Mutating a minibinder against an Acetobacter DUF4154 domain-containing protein

Target, the DUF4154 domain-containing protein from Acetobacter (possibly one domain of it): MITACALSHGLFIAMSFRAHAFDSKDVNILRETLHFIVPPPKGEITVAVVYNPAVTGSVQEAQQISKAFSDTSQGVDIVMHAFPVSLDGLNRSTFAAVVSANGAGTPTLKNALSSHHAVCVTGHLDQVESGSCQIYLTSRPTVDIRLNQDATDAADVHFATAFRIMVRTL

Starting binder: MSKEEYDEKYREAKEYLDSLMTRPATDDIIDFFIFLAKLGRRVAALVLNPTPENRKKADELEREMFDYIKKFRERHPN

Backbone model:
């Protein structure tokens, strides 16, 4: 089946690019991570899912991430209301945490995190290596949690010492 | 537990957890990290309100956390 083989190979390539798409497992790890903030958030919080409108696919990723939060909101101890927001709208928005989509790791993001004293989580390692976001988090293809200590310091976000055992600090 | 005992258990646990972060994620590994985080956040909450009773409870939970990691390692060796 030539068509079936072509679809299978194309699906494999597409699945490889999307292997670390933010899903319910990522939302659950993020929710547990929030409890390590000092003081920890409680009850209901807003999560800004920031996208860069100049980057192809960024808004679509933010929409997918927001849906993952909506799909995992039942029976939880921290209710996270996630909404997509552009980089241009981020600083005037209200949020307790940010999830950063492809291409949104910019000085604008870093400044907004500092102004709001907000934690930032992303599936894009380059944003954490550059310090524009603080926590790299994936559950697939590996469980990989990395922390940029300088970026957390810049945003005045503090984690309990117990968090250190589960992360690799940059 | 003594500082020396804690540091050795921490070092061994940390080395293993870092190795897990380089392996293909199974559902067991993902669930392990979620449960480990649930134990760790309970320790963090007790340390945030440091009464003598809470210090004792935090020490017990830290031992439970190290034991949980050790048991998982026995089922999922390097």
């Amino acid at each position: 089946m030539i068509t079936a083989c072509a679809l299978s190979h194309g699906l494999f390539i597409a699945m490889s690019f999307r292997a670390h798409a933010f899903d319910s497992k990522d939302v659950n790890i993020l929710r547990e991570t929030l409890h390590f903030i000092v003081p920890p958030p409680k009850g209901e919080i807003t999560v800004a899912v920031v996208y860069n409108p100049a980057v192809t696919g960024s808004v679509q990723e933010a929409q997918q991430i927001s849906k993952a939060f909506s799909d995992t909101s039942q029976g939880v101890d921290i209710v996270m209301h996630a909404f997509p927001v552009s980089l241009d709208g981020l600083n005037r928005s209200t949020f307790a945490a940010v999830v950063s989509a492809n291409g949104a790791g910019t000085p604008t993001l870093k400044n907004a995190l500092s102004s709001h004293h907000a934690v930032c989580v992303t599936g894009h390692l380059d944003q954490v290596e550059s310090g524009s976001c603080q926590i790299y988090l994936t559950s697939r293809p590996t469980v990989d949690i990395r922390l940029n200590q300088d970026a957390t310091d810049a945003a005045d976000v503090h984690f309990a010492t117990a968090f250190r055992i589960m992360v690799r600090t940059l | 537990m003594s500082k020396e005992e804690y540091d050795e258990k921490y070092r061994e646990a940390k080395e293993y957890l870092d190795s897990l972060m380089t392996r293909p994620a199974t559902d067991d590994i993902i669930d392990f990290f979620i449960f480990l985080a649930k134990l760790g956040r309970r320790v963090a909450a007790l340390v945030l309100n440091p009464t003598p009773e809470n210090r004792k409870k935090a020490d017990e939970l830290e031992r439970e956390m190290f034991d949980y990691i050790k048991k998982f390692r026995e089922r999922h060796p390097n």

All structures and binding outcomes here come from computation, not measurement.

1. What happens when the binder takes Met21Leu in helix 1 and Asp31Ala in helix 2? Result: the mutant is far inferior to the parent sequence by the score. Met21 makes a backbone hydrogen bond to target Thr142 and lies against target Val143, Met166 and Arg168. Leucine keeps only Arg168 and adds target Asp144. Ala31 gives up the salt bridge to target Lys25, although binder Asp27 picks it up. Either mutation could be responsible.

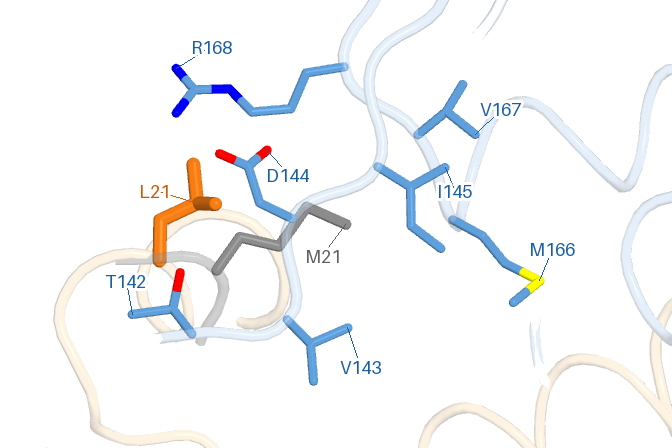
Met21Leu, with the old side chain gray, the new one orange, and target residues including Thr142, Val143, Met166 and Arg168 blue. The close-ups each come from a single predicted structure, whose polar contacts are dashed; the text counts only contacts that most of the models share.

2. How does Leu36Phe, in helix 2, fare? Result: by the score, it is far inferior. Leucine touches target Met166, and phenylalanine reaches target Ile165 as well. However, binder Lys38 and Arg41 both lose their salt bridges to target Glu32. The bulky ring may shift the helix, costing more than its added contact earns.

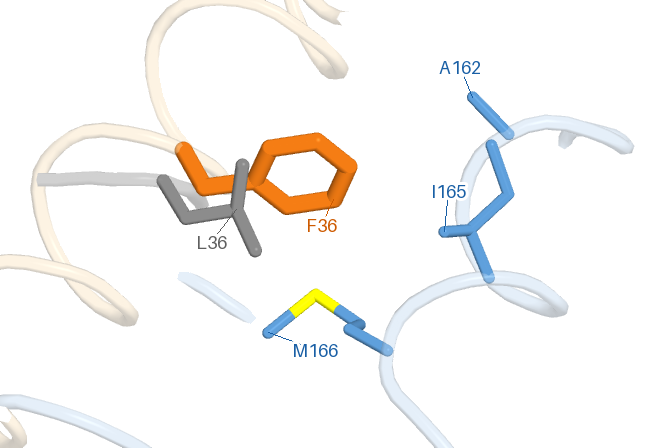
Leu36Phe near target Ala162, Ile165 and Met166.

3. What does Leu17Glu do in helix 1? Result: this mutant is far inferior by the score. Leu17 rests on target Ile165, which glutamate only grazes. Binder Asp18 and Asp27 gain salt bridges, but hydrophobic contacts with target Val143 and Met166 disappear. A charge probably suits this nonpolar patch poorly.

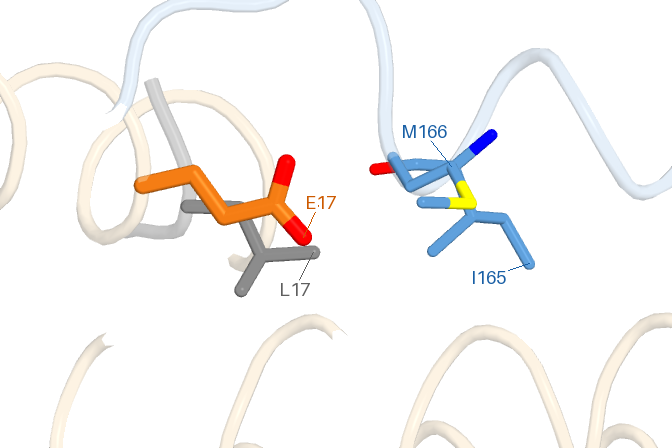
Leu17Glu beside target Ile165 and Met166.

4. What comes of pairing Ala37Glu with Arg41Tyr in helix 2? Result: the pair is far inferior by the score. In the parent sequence, Ala37 sits against target Glu32 and Met166, while Arg41 forms salt bridges with target Glu32 and Asp77. The mutant cannot be placed reliably on the target, so its contacts are unknown. Adding a negative charge beside Glu32 while removing a positive one is a plausible cause.

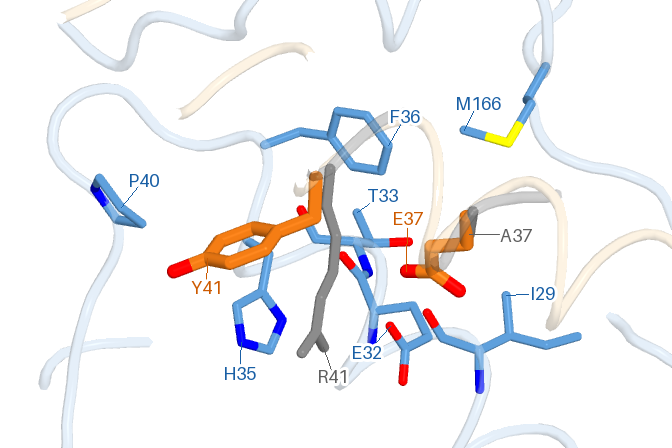
Arg41Tyr and Ala37Glu, overlaid on the earlier design's pose, with target Glu32, His35, Phe36 and Met166.

5. What about Leu36Val in helix 2? Result: valine is superior by the score, and this mutant becomes the parent sequence. Val36 keeps no steady hold on target Met166, and binder Ile29 loses target Val143, so the contacts do not explain the gain. Given the phenylalanine outcome, a smaller side chain may let the helix settle more comfortably.

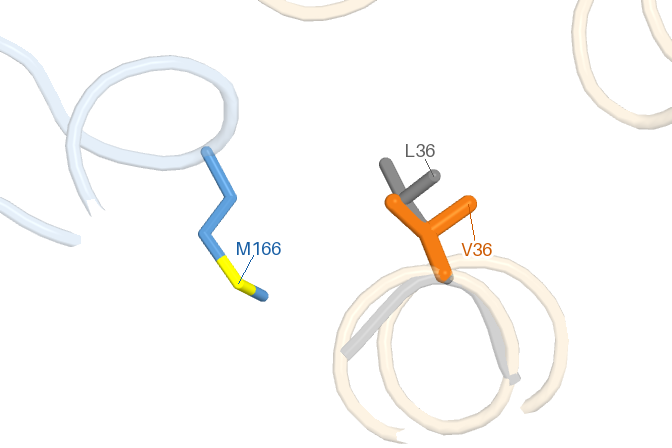
Leu36Val next to target Met166.

6. How do Met21Lys in helix 1 and Val47Asp in helix 2 fare together? Result: the mutant is superior by the score, and both mutations carry forward. Lys21 keeps the backbone hydrogen bond to target Thr142 and adds one to the backbone of target Val143. It trades methionine's packing on Val143 and Met166 for a position near the like charges of target Arg146 and Arg168. Meanwhile binder Phe33 gains target Ile29, Ile145 and Met166. Position 47 has no lasting target contact before or after. Better seating of Phe33 may help, but neither mutation can claim the credit alone.

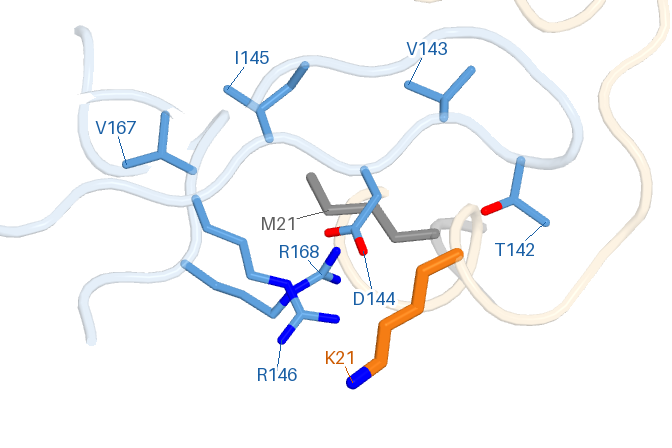
Met21Lys among target Thr142, Val143, Asp144, Arg146 and Arg168.

7. What does Val36Leu do in this new parent sequence? Result: by the score, the reversion is inferior. Both side chains merely brush target Met166. With leucine, binder Lys14 and Lys21 lose hydrogen bonds to the backbones of target Arg164 and Val143, respectively. Valine is thus preferred in both backgrounds, suggesting that extra bulk here disturbs the fit elsewhere.

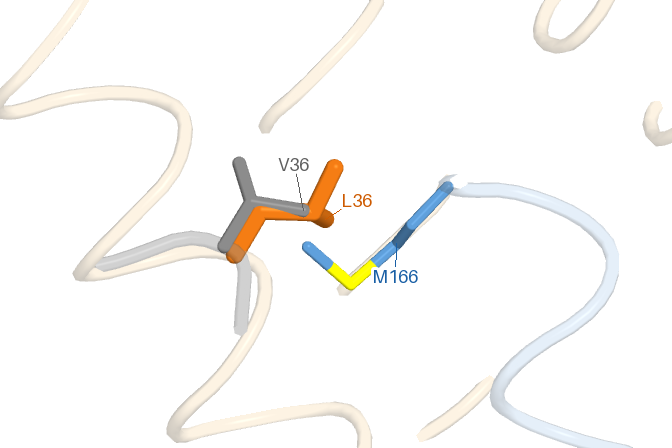
Val36Leu next to target Met166.

8. What follows from Ala13Ile with Lys14Glu in helix 1? Result: the combination is far inferior by the score. Lys14 hydrogen-bonds to the backbone of target Arg164 and Val167 and leans on target Ile165. Glutamate exchanges all this for a salt bridge with Arg164. Ile13 loses alanine's faint touch on Ile165. Backbone carbonyls need a hydrogen-bond donor, which lysine supplies and glutamate does not, so position 14 is the likelier cause, though it is not tested alone.

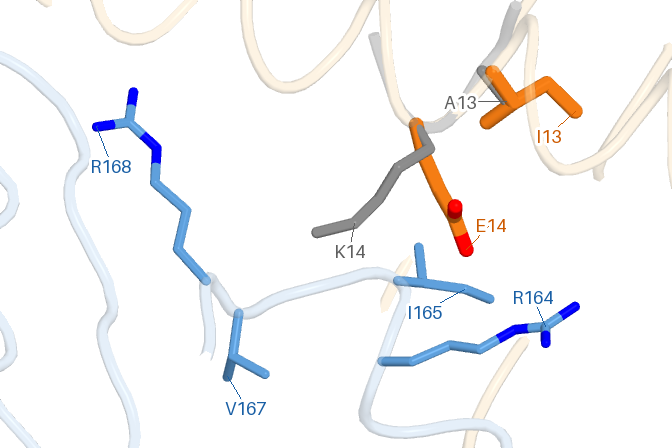
Lys14Glu and Ala13Ile with target Arg164, Ile165, Val167 and Arg168.

9. How does Ile30Gln in helix 2 compare? Result: it is inferior to the parent sequence by the score. Ile30 nestles against target Lys25, Ser139 and Arg140. Glutamine keeps Lys25 and hydrogen-bonds to the Ser139 backbone, but leaves Arg140, which also loses its salt bridge with binder Asp27. Nonpolar packing seems worth more here than the new hydrogen bond.

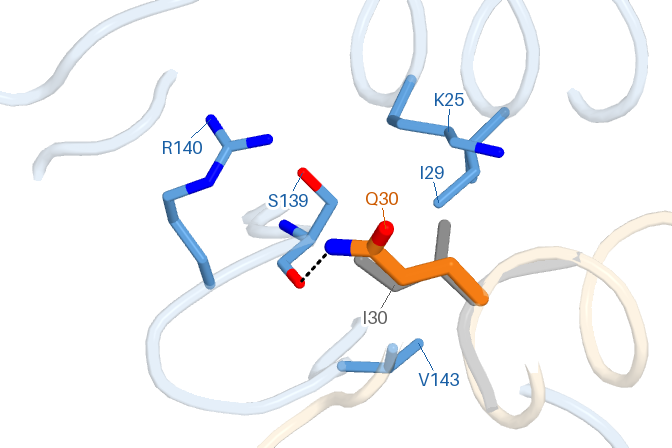
Ile30Gln with target Lys25, Ser139 and Arg140.

10. What is the effect of Leu17Ile in helix 1 with Leu48Gly in helix 2? Result: the score marks this mutant as inferior. Ile17 still meets target Ile165, but Gly48 loses leucine's contact with target Val38. Salt bridges rearrange, and hydrogen bonds to the backbones of target Arg164 and Val143 vanish. Glycine may loosen the helix, and isoleucine's branching may alter the fit, but their effects cannot be separated.

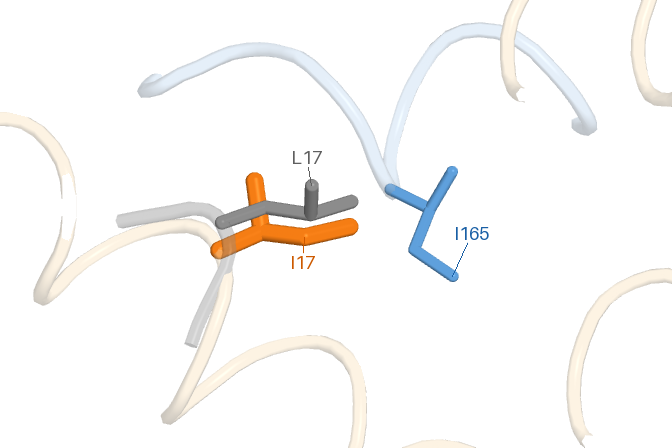
Leu17Ile beside target Ile165.

11. What does Lys21Ala do in helix 1? Result: the mutant is about level by the score, and the parent sequence stays. Alanine keeps the backbone hydrogen bonds to target Thr142 and Val143 and the contact with target Asp144. It sheds both the packing on target Arg168 and the nearby like charges, effects that may cancel. The lysine side chain appears dispensable, with the backbone doing the useful work.

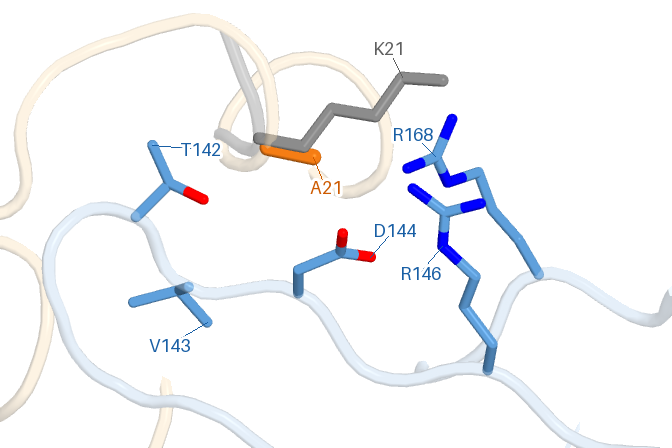
Lys21Ala with target Thr142, Val143, Asp144, Arg146 and Arg168.

12. How do Gly40Val and Arg41Tyr fare in helix 2? Result: together they are inferior by the score. Where glycine only skims target Phe36 and Ala162, valine packs against both and against target Ile165. Tyr41 still lies on target His35 and Phe36, but lacks arginine's hydrogen bond to His35 and its salt bridges to target Glu32 and Asp77. Both Tyr41 mutants lose ground, which suggests the charge matters, though each carries a second mutation.

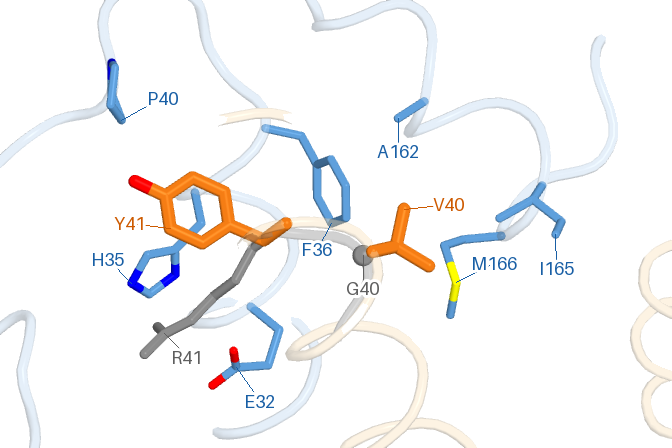
Arg41Tyr and Gly40Val with target Glu32, His35, Phe36, Ala162 and Ile165.

13. What about Phe33Tyr in helix 2? Result: by the score, the two are roughly equal, so Phe33 remains. Either ring contacts target Ile29, Val143, Ile145 and Met166. Tyrosine adds a hydrogen bond to the Met166 backbone, which perhaps only repays the cost of taking its hydroxyl out of water.

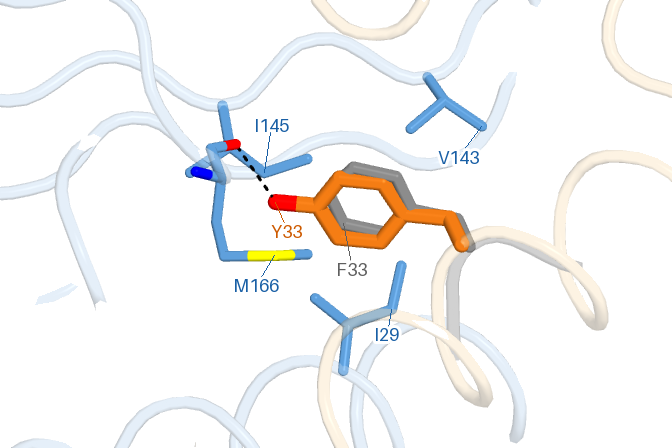
Phe33Tyr among target Ile29, Val143, Ile145 and Met166.

14. What happens with Lys38Pro in helix 2 and Asn78Gln at the binder's C-terminus? Result: this mutant is far inferior by the score. Lys38 forms a salt bridge with target Glu32, whereas Asn78 makes no consistent contact. No dependable binding pose emerges for the mutant. Proline is the likelier cause, since it removes the charge and tends to break a helix.

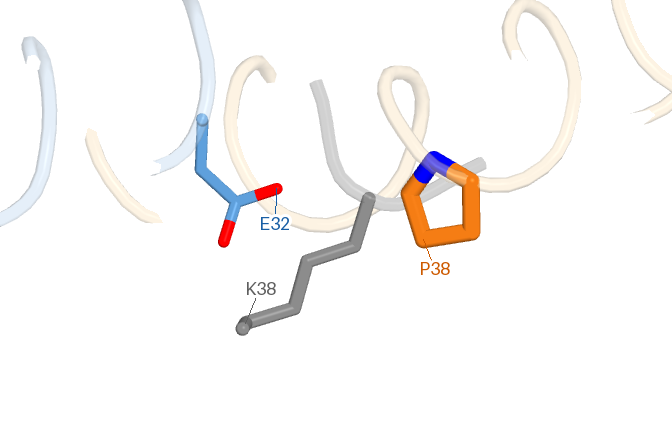
Lys38Pro beside target Glu32.

15. How does Leu48Met in helix 2 compare? Result: it is about even with the parent sequence by the score and is not kept. Methionine retains the contact with target Val38 and reaches target Pro40, while binder Lys14 loses its hydrogen bond to the target Arg164 backbone. Either hydrophobic side chain appears adequate.

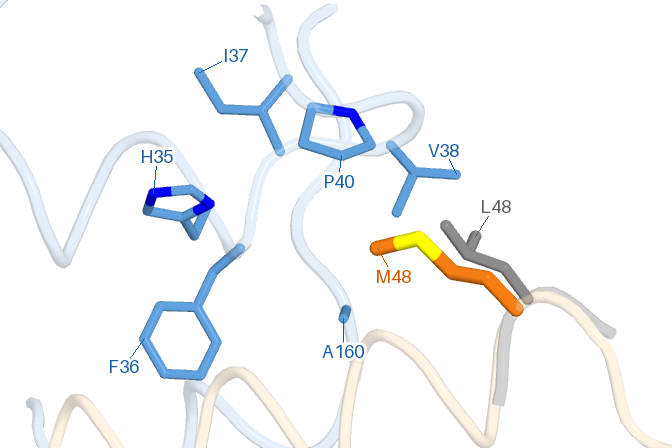
Leu48Met near target Val38 and Pro40.

The best design carries Met21Lys, Leu36Val and Val47Asp. It is far superior to the start by the score, and its interface is predicted with confidence.

Final binder: MSKEEYDEKYREAKEYLDSLKTRPATDDIIDFFIFVAKLGRRVAALDLNPTPENRKKADELEREMFDYIKKFRERHPN

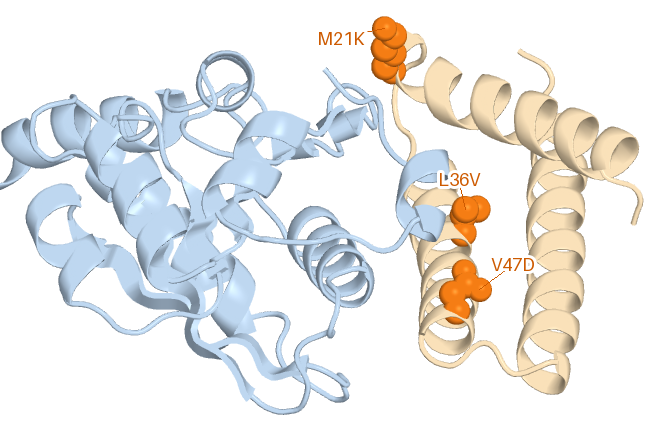
The whole final complex, with the target pale blue, the binder pale orange, and side chains that differ from the start as orange spheres.

What does this target want from a binder? The predictions favor hydrophobic side chains at binder position 17, against target Ile165, and at 30, against target Lys25 and Arg140. They accept either phenylalanine or tyrosine at 33, among target Ile29, Val143, Ile145 and Met166, and leucine or methionine at 48, by target Val38. At 36 they prefer valine to larger residues. Position 21 can be lysine or alanine, with its backbone bonded to target Thr142 and Val143.

Less certainly, because these positions change only in pairs, the predictions favor Lys14 donating hydrogen bonds to the target backbone, Asp31 facing target Lys25, and a small Ala37 with positive Lys38 and Arg41 around target Glu32. They argue against bulk at 36, polar replacements at 17 and 30, and probably acids at 14 and 37 or proline within helix 2. An added contact is no gain in itself if it unsettles the rest of the modelled interface.